The target is a bacterial EthD domain-containing protein. The site on it is a largely helical surface bordered by loops, where a small hydrophobic patch lies among acidic side chains. The binder is an antibody Fv, made of a heavy (VH) and a light (VL) variable domain.

Target sequence: MIKVFGYLKRKPGLSAQEFADYYESNHVPLVLSKAFTPTVYKRNYLQRGDAFNVEGDEIGFDCMTELVFADRDELLAWLSSLGGDEIARDEENFIDRAATRAYVVDERTTAG

Starting design: VH: EVTLKESGPALVKPTQTLTLTCTFSGFLDLKSARYLGWIRQPPGKALEWLANIEWDDNKIYNPSLKNRLTISKDTSKNQVVLTMTNMDPVDTATYYCARVISNIITVWGQGTMVTVSS VL: DIQMTQSPSSLSASVGDRVTITCLASEDIDKYLAWYQQKPGKAPKLLIYAADGLRSGVPSRFSGSGSGTDYTLTISSLQPEDFATYYCQQLYEPVLTFGGGTKVEIK

In silico complex, binder last:
Amino acid sequence: MIKVFGYLKRKPGLSAQEFADYYESNHVPLVLSKAFTPTVYKRNYLQRGDAFNVEGDEIGFDCMTELVFADRDELLAWLSSLGGDEIARDEENFIDRAATRAYVVDERTTAG
Amino acid sequence: EVTLKESGPALVKPTQTLTLTCTFSGFLDLKSARYLGWIRQPPGKALEWLANIEWDDNKIYNPSLKNRLTISKDTSKNQVVLTMTNMDPVDTATYYCARVISNIITVWGQGTMVTVSS
Amino acid sequence: DIQMTQSPSSLSASVGDRVTITCLASEDIDKYLAWYQQKPGKAPKLLIYAADGLRSGVPSRFSGSGSGTDYTLTISSLQPEDFATYYCQQLYEPVLTFGGGTKVEIK
């Protein structure tokens, strides 16, 4: 299993609600029309101002997209399916693409 | 890591049916295999795709060869099997098993050479 | 079926040369194109996906570009281990089709 986190910053001028609505209603369906569904495909939208947040510094993203794939070849193929111009143009509608970051992580879990 | 190993006869006579077996391993989830398939390459010539099979038994064949090809799987043996009927000397090639995800060949077997001659 | 026309069919080059290989699709494939490297006696290996995405472990001297029907693989400074045959493949439809190959030979 391979886990990836994408850190997406909303396009300047969008509200957080407009960003989330576009991602869920437009971009997610477009992605799934081009690519297979990952084992996990979750959008985790920041709840800014929550009492439990530590927000002393500027936060550089609005959504943490969580992806899980069976192996690195699945991740490569998923990215390949999203490499066309239609996906890139759609991202320009709601994402600040220059501010987007993605990381493969080494997940460690404490057993319950 | 996914591994693929081809097995089958090195020599086939014209008109005979070729049967090739690909033994696969290294999948964490068998559904994540997506497609397994076959590509061939005649000596000194270009690659030619033959057929793919999905875990859910969805099958795709090269339209120019589909009347000669049957692809099947046996997940209990970790195998994909290709049969190709009415072999001819022009079918002499190296036959590769492959893992295919979103039309990309991400893993290739080492290949097995099949010669068709009398 | 989408036909892939690859050129040149062969070329000779020296270590350090810039090498360019082209691939033409019979219809617009929207950057859904892969490049494979095959050394003599070996299975092909994936180099590039989605026209310009490098597979992990592929040296940065390899690059892909193109859009629509016209695609290019470039080796910026040819190395001894790069003498091989290169194939393009469209990723646009599930009937898989390859270019005819480009053999890169040492001068």
């Amino acid at each position: 299993m391979i886990k990836v986190f994408g850190y997406l910053k909303r396009k300047p001028g969008l509200s957080a609600q407009e960003f989330a609505d576009y991602y869920e209603s437009n971009h997610v369906p477009l992605v799934l029309s081009k690519a297979f569904t990952p084992t996990v495909y979750k959008r985790n939208y920041l709840q800014r101002g929550d009492a439990f947040n530590v927000e002393g510094d500027e936060i550089g993203f609005d959504c943490m997209t969580e992806l899980v794939f069976a192996d690195r070849d699945e991740l490569l193929a998923w990215l390949s399916s999203l490499g066309g111009d239609e996906i890139a143009r759609d991202e320009e509608n709601f994402i600040d693409r220059a501010a987007t970051r993605a990381y493969v992580v080494d997940e460690r879990t404490t057993a319950g | 890591e996914v591994t693929l190993k081809e097995s089958g006869p090195a020599l086939v006579k014209p008109t005979q049916t070729l049967t090739l077996t690909c033994t696969f391993s290294g999948f964490l989830d068998l559904k994540s295999a997506r497609y397994l398939g076959w590509i061939r390459q005649p000596p000194g010539k270009a690659l030619e795709w033959l057929a793919n099979i999905e875990w859910d038994d969805n099958k795709i064949y090269n339209p120019s060869l589909k009347n000669r090809l049957t692809i099947s799987k046996d997940t209990s043996k970790n195998q994909v099997v290709l049969t190709m009927t009415n072999m001819d000397p022009v079918d002499t090639a190296t036959y590769y098993c492959a893992r295919v995800i979103s039309n990309i060949i991400t893993v290739w077997g080492q290949g097995t050479m099949v010669t068709v001659s009398s | 079926d989408i036909q892939m026309t690859q050129s040149p069919s062969s070329l000779s080059a020296s270590v350090g040369d810039r090498v360019t290989i082209t691939c033409l699709a019979s219809e617009d494939i929207d950057k859904y194109l892969a490049w494979y490297q095959q050394k003599p006696g070996k299975a092909p290996k994936l180099l590039i996906y989605a026209a310009d995405g490098l597979r992990s472990g592929v040296p940065s001297r390899f690059s892909g570009s193109g859009s629509g029907t016209d695609y290019t693989l470039t080796i910026s400074s040819l190395q001894p281990e790069d003498f091989a045959t290169y194939y393009c493949q469209q990723l646009y439809e599930p009937v898989l089709t390859f270019g005819g190959g480009t053999k890169v030979e040492i001068k």

Residues are numbered sequentially along each chain, not by an antibody scheme. Binder residues are marked VH or VL, and unmarked residues belong to the target. All structures here are modelled, so every effect on binding is a prediction rather than a measurement.

In the starting design, CDR-H3 lies across the middle of the site. VH Ile101 rests against Phe36, Asp73, Glu74 and Ala77, and VH Arg99 forms salt bridges with Asp71 and Asp73. VH Arg34 pairs with Glu74, and VL Arg55 with Asp73. Further along, VL Tyr49 covers Leu76 and Ser80, VL Tyr32 hydrogen-bonds to the backbone of Ser81, and VL Lys31 pairs with Asp85.

The first mutant carries VH p.Ser102His in CDR-H3, and predicted affinity increases. The serine hydrogen-bonds to Ser81, whereas the larger histidine lies against Ala35 and Phe36 in the adjoining loop. Elsewhere, VL Asp30 gains contact with Asp85 and VL Tyr32 with Gly84, while VH Arg34 loses Phe36 and VH Ile104 loses Leu76. The benefit may come from reaching the loop or from this wider adjustment. The substitution is carried forward.

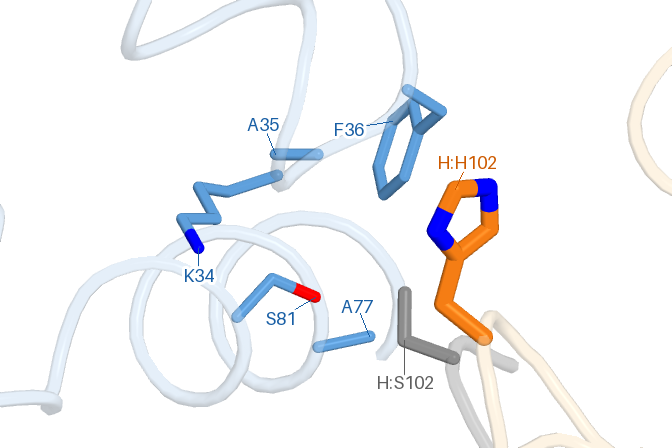
VH p.Ser102His, with the old side chain in gray, the new one in orange, and target residues Lys34, Ala35, Phe36, Ala77 and Ser81 in blue. Each close-up shows one of several predicted models, with close polar atoms joined by dashes; the text counts only contacts that most of the models share.

With VH p.Thr106Val added in the same CDR, the modelled interaction gets stronger. Threonine both touches Asp73 and hydrogen-bonds to it. Valine has nearly the same shape, with a methyl in place of the hydroxyl, and keeps the contact without the bond. The contacts do not explain the gain, but this mutant becomes the best design so far.

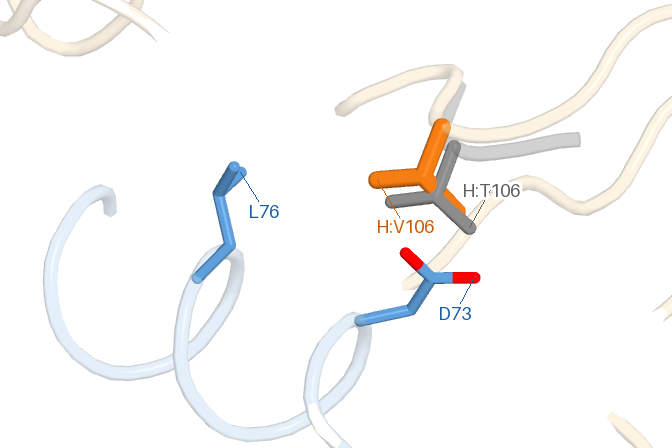
VH p.Thr106Val beside target Asp73 and Leu76.

The framework substitution VL p.Tyr49Gln gives a far lower predicted affinity and is not kept. In the best design so far, the tyrosine spreads over Leu76, Leu79 and Ser80. The mutant cannot be placed reliably on the target, so its contacts are unknown. A flexible, polar amide is probably a poor replacement for a broad ring lying over leucines.

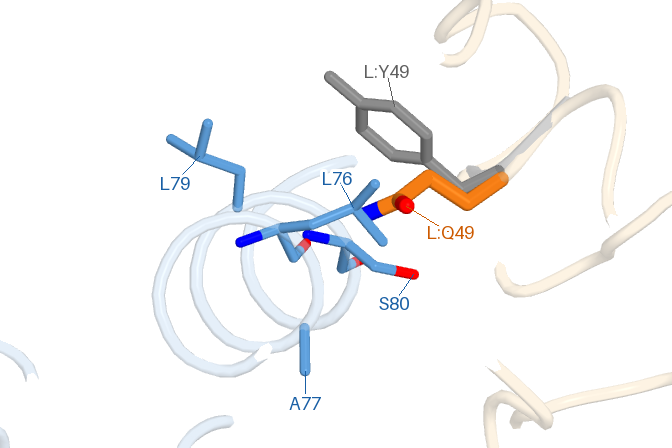
VL p.Tyr49Gln, laid onto the earlier design's pose, with target Leu76, Ala77, Leu79 and Ser80.

Predicted affinity is essentially unchanged by VH p.His102Gly. In the model of the best design so far, the histidine touches Ala35 and hydrogen-bonds to Ser81 and the backbone of Lys34. Glycine only grazes Ser81, and VL Tyr49 loses contact with Leu79. The histidine's bonds may add little net energy, or glycine's backbone freedom may compensate for them. Histidine stays.

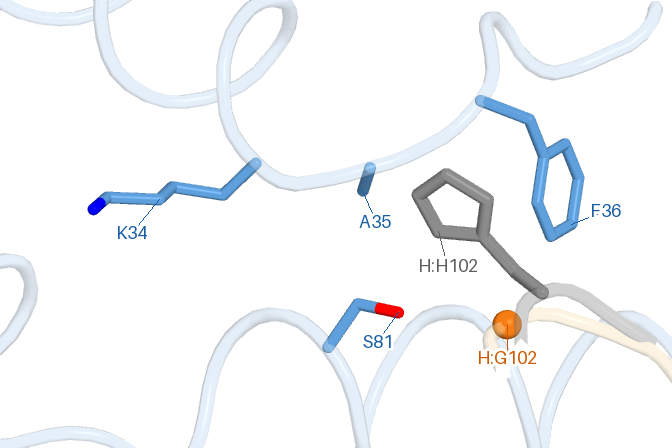
VH p.His102Gly with target Lys34, Ala35, Phe36 and Ser81.

Two positions along CDR-H3, VH p.Ile104His makes the modelled interaction much weaker. Isoleucine sits against Ala77, and histidine keeps that contact while also touching and hydrogen-bonding to Ser80. The backbone of VL Ala50 gains a bond to Ser80 as well, but VL Asp30 no longer rests on Asp85, nor VL Tyr49 on Leu79. A polar ring may be costly to bury here and may disturb the neighbouring VL contacts, outweighing the new bonds. Isoleucine is retained.

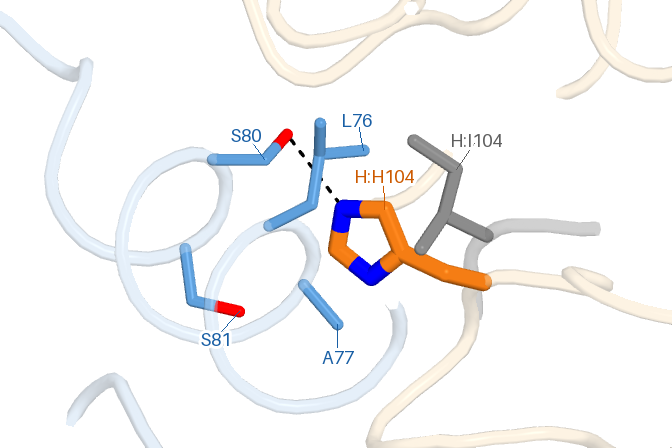
VH p.Ile104His with target Leu76, Ala77, Ser80 and Ser81.

For VH p.Leu28Lys in CDR-H1, predicted affinity stays about the same. Leucine only brushes Met1, Ala70 and Asp71, and lysine finds no lasting partner despite the nearby carboxylate. VH His102 also loses its bond to Ser81, at no evident cost. The substituted position seems too peripheral to contribute much, and the lysine is not carried forward.

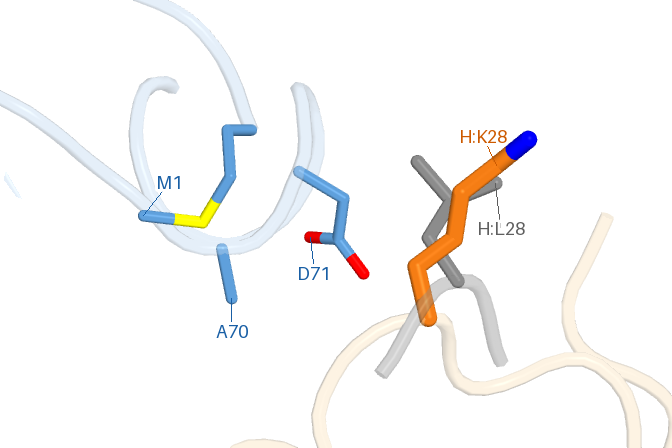
VH p.Leu28Lys near target Met1, Ala70 and Asp71.

The next mutant combines VH p.Ile104Glu with VL p.Asp30Ile, p.Tyr49Asn and p.Ala50Ser, and predicted affinity decreases sharply. Beforehand, VH Ile104 touches Ala77, VL Tyr49 covers Leu76, Leu79 and Ser80, and VL Ala50 in CDR-L2 meets Ser80. VL Asp30 in CDR-L1 lies against Gly84 and Asp85 and bonds to the Asp85 backbone, although it is close to the like charges of Asp85 and Glu86. No dependable arrangement of the mutant complex emerges. Loss of nonpolar surface is a plausible cause, consistent with VL p.Tyr49Gln, but the substitutions cannot be judged separately. None is kept.

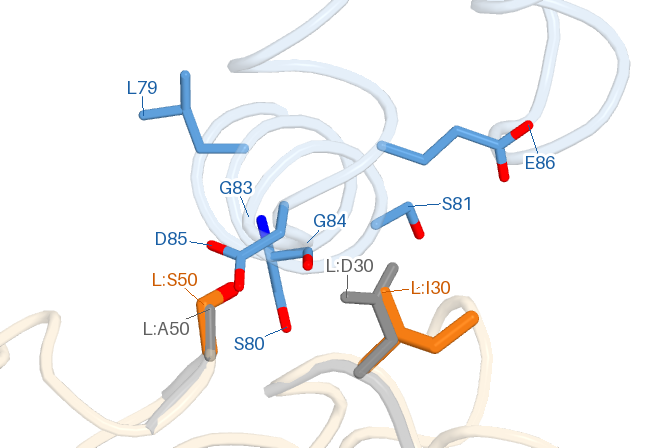
VL p.Asp30Ile and p.Ala50Ser, laid onto the earlier design's pose, with target Leu79 to Ser81 and Gly83 to Glu86.

When VH p.Leu28Gly, p.Arg34Leu and p.Ile101Asp are made together with VL p.Tyr32Arg, the modelled interaction gets far weaker. Apart from the peripheral leucine, the replaced residues supply the salt bridge to Glu74, the central packing around Phe36 and Ala77, and the CDR-L1 contacts with Ser81 and Gly84. The mutant's position on the target is uncertain. An aspartate facing Asp73 and Glu74 would be expected to repel them, although its share of the loss is not isolated. The whole set is discarded.

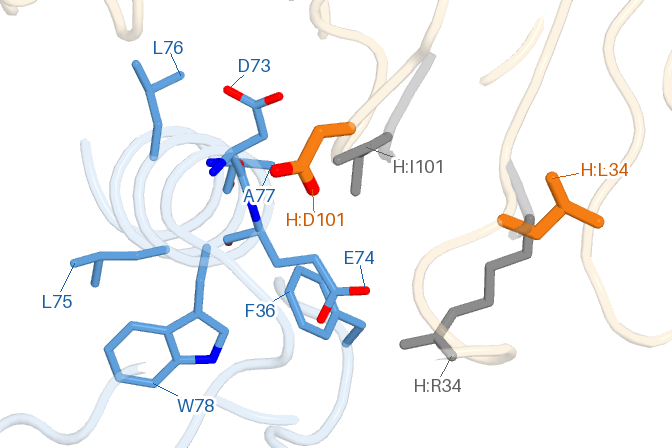
VH p.Ile101Asp and p.Arg34Leu, laid onto the earlier design's pose, with target Phe36 and Asp73 to Trp78.

With VH p.His102Phe, predicted affinity is lower. Phenylalanine lies against Lys34 and Ala35 but cannot make the histidine's hydrogen bonds to Ser81 and the Lys34 backbone. Glycine gives up these bonds without penalty, so their absence alone is an insufficient explanation. More likely, a bulky nonpolar ring covers polar groups without satisfying them. Histidine again stays.

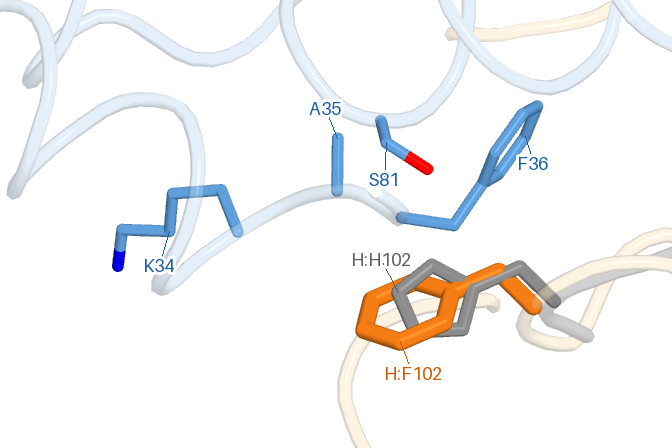
VH p.His102Phe with target Lys34, Ala35, Phe36 and Ser81.

At the centre of the interface, VH p.Ile101Tyr brings a large decrease in predicted affinity. Tyrosine preserves the contacts with Phe36, Glu74 and Ala77 and adds a hydrogen bond to Glu74, but it loses Asp73. VH His102 also loses its bond to Ser81, and VL Ala50 its contact with Ser80. These changes suggest that the ring is too large for the space and displaces its neighbours. The substitution is dropped.

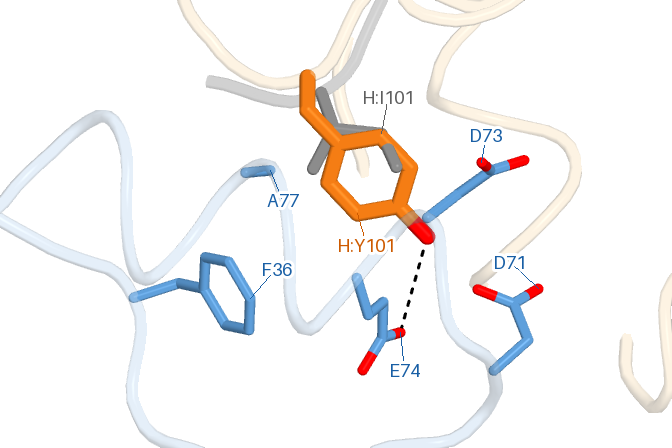
VH p.Ile101Tyr among target Phe36, Asp71, Asp73, Glu74 and Ala77.

A mutant combining VH p.Ile60His, p.His102Asn, p.Ile104Leu and p.Val106Thr has a higher predicted affinity. VH position 60, in CDR-H2, makes no persistent target contact with either side chain. VH Asn102 keeps the bonds to Ser81 and the Lys34 backbone but leaves Ala35. VH Leu104 reaches Leu76 as well as Ala77, while the framework residue VL Leu46 loses Leu76. The restored VH Thr106 regains its bond to Asp73, although valine was preferred when that position was changed alone. Better leucine packing and a compact polar amide are both plausible contributors, but neither is tested separately. All four substitutions are carried forward.

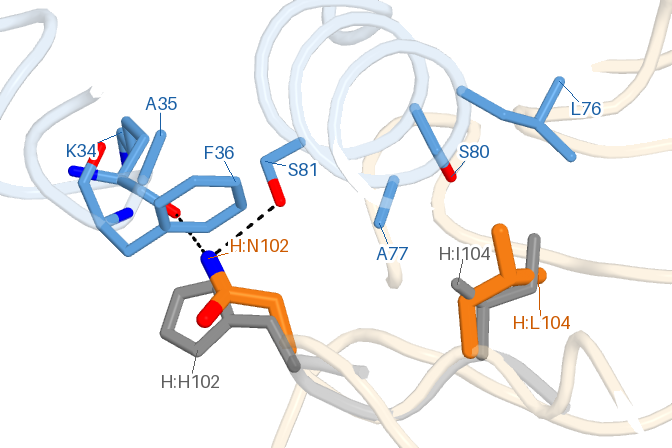
VH p.His102Asn and p.Ile104Leu with target Lys34 to Phe36, Leu76, Ala77, Ser80 and Ser81.

In CDR-H1, VH p.Arg34His makes the modelled interaction stronger. The arginine forms a salt bridge with Glu74, whereas the histidine has no stable contact with the target, so the contacts do not account for the gain. One possibility is that the bridge does not repay the cost of ordering and desolvating a long charged side chain. This mutant becomes the best design so far.

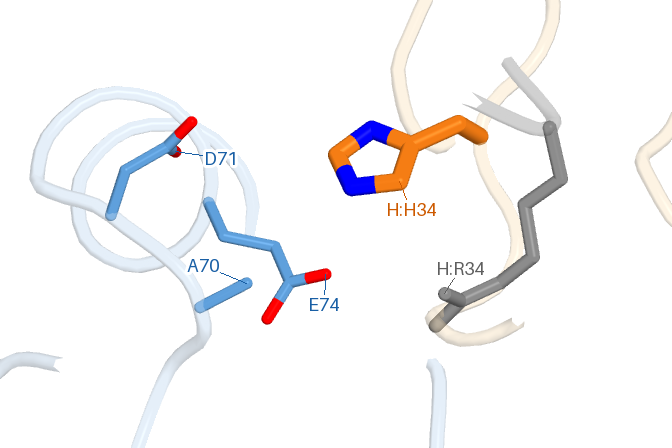
VH p.Arg34His near target Ala70, Asp71 and Glu74.

After VH p.Asn102Glu, predicted affinity decreases. The asparagine, which now also touches Phe36, bonds to Ser81 and the Lys34 backbone. Glutamate stays against Phe36 and bonds to its backbone instead. VL Asp30 loses both its bond to the Glu86 backbone and its closeness to that residue's charge, and VL Tyr32 loses Gly84. A carboxylate cannot donate hydrogen bonds as an amide does, and its charge probably suits this acidic site poorly. Asparagine is retained.

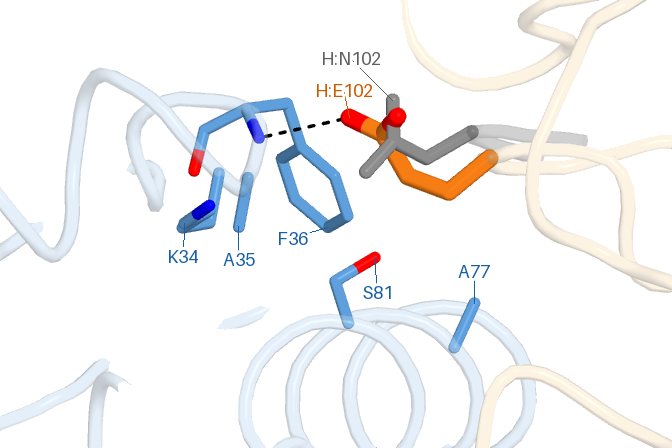
VH p.Asn102Glu with target Lys34, Ala35, Phe36, Ala77 and Ser81.

Combining VH p.Ser32Asn and p.Ile101Ser with VL p.Ala50Leu and p.Arg55Asn leaves predicted affinity far lower. VH Ser32 in CDR-H1 only skims Ala70 and Glu74, but VH Ile101 provides the central packing. In CDR-L2, VL Ala50 meets Ser80, and VL Arg55 pairs with Asp73 while leaning on Leu76. The mutant has no trustworthy modelled placement. Lost packing, a lost salt bridge and crowding near Ser80 could each contribute, and none of these substitutions is kept.

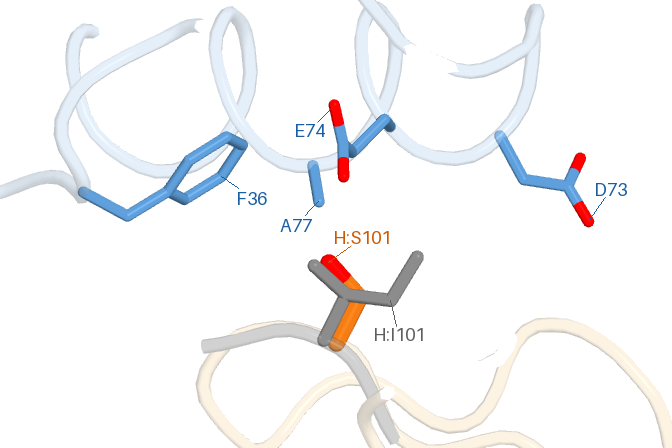
VH p.Ile101Ser, laid onto the earlier design's pose, with target Phe36, Asp73, Glu74 and Ala77.

With VH p.Arg99Lys in CDR-H3, the modelled interaction gets much weaker. Lysine still forms salt bridges with Asp71 and Asp73, and the only contact lost is the bond from VL Asp30 to the Glu86 backbone. This hardly explains so large an effect. Arginine's flat guanidinium group may span the carboxylates with a geometry that a single amino group cannot match. Arginine stays.

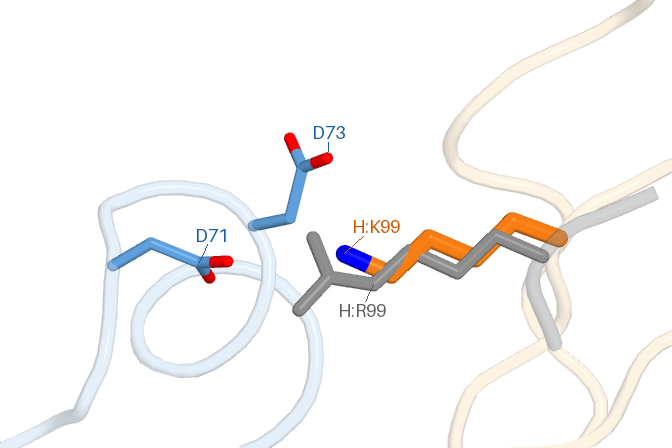
VH p.Arg99Lys facing target Asp71 and Asp73.

Predicted affinity is much lower for VH p.Ile101Thr. Threonine still touches Phe36 and Ala77 but no longer reaches Asp73 or Glu74, and a new salt bridge from VH Arg99 to Glu74 does not compensate. Taken with the tyrosine mutant, this suggests a closely fitted space that favors isoleucine's size and nonpolar character. The substitution is not kept.

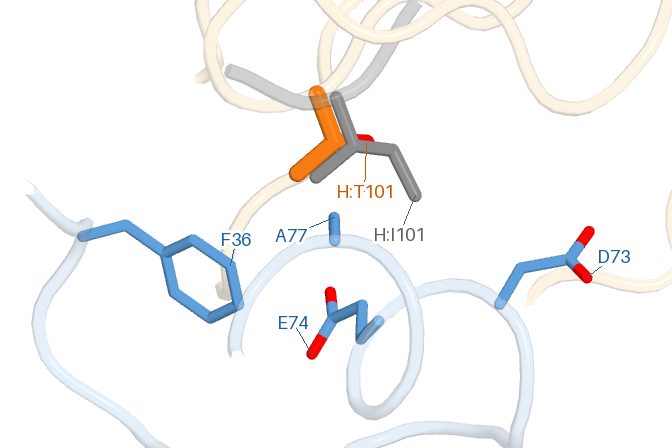
VH p.Ile101Thr among target Phe36, Asp73, Glu74 and Ala77.

The best design overall is therefore the one obtained with VH p.Arg34His. It differs from the start by VH p.Arg34His, p.Ile60His, p.Ser102Asn and p.Ile104Leu, with VH Thr106 restored and VL unchanged. Its predicted affinity is far higher than that of the starting design, and its interface is modelled with confidence.

Final design: VH: EVTLKESGPALVKPTQTLTLTCTFSGFLDLKSAHYLGWIRQPPGKALEWLANIEWDDNKHYNPSLKNRLTISKDTSKNQVVLTMTNMDPVDTATYYCARVINNLITVWGQGTMVTVSS VL: DIQMTQSPSSLSASVGDRVTITCLASEDIDKYLAWYQQKPGKAPKLLIYAADGLRSGVPSRFSGSGSGTDYTLTISSLQPEDFATYYCQQLYEPVLTFGGGTKVEIK

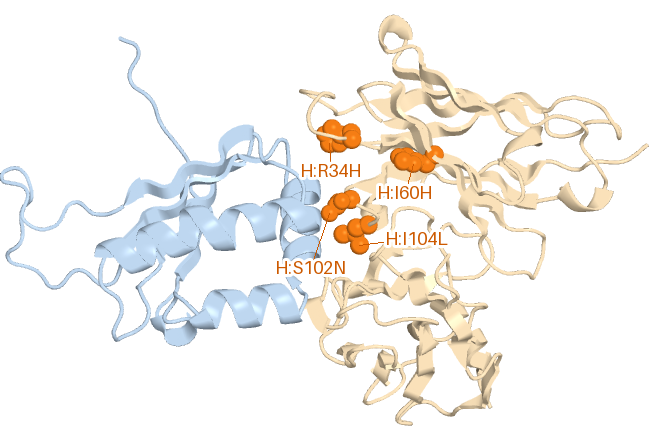
The whole final complex, with the target in pale blue, the binder in pale orange, and the side chains that differ from the start as orange spheres.

Against this target, the predictions favor a closely fitted nonpolar centre with positive charges placed against the surrounding aspartates. The clearest preferences are for isoleucine at VH 101 against Phe36 and Ala77, arginine at VH 99 across Asp71 and Asp73, and tyrosine at VL 49 over Leu76, Leu79 and Ser80. VH 104 appears to suit an aliphatic side chain, either leucine or isoleucine. VH 102 is more tolerant, accepting histidine, glycine or, in combination with other changes, asparagine, while VH 106 accommodates valine or threonine. VL Arg55 on Asp73, VL Lys31 on Asp85, VL Tyr32 on Ser81, VL Ala50 on Ser80 and VL Asp30 along Gly84 to Glu86 complete the interface, although none is tested alone.

The predictions disfavor a bulky ring or a small polar residue at VH 101, lysine at VH 99, glutamine at VL 49, histidine at VH 104, and phenylalanine or glutamate at VH 102. They do not require a salt bridge from VH 34 to Glu74, and they favor preserving the central packing over adding hydrogen bonds at its expense.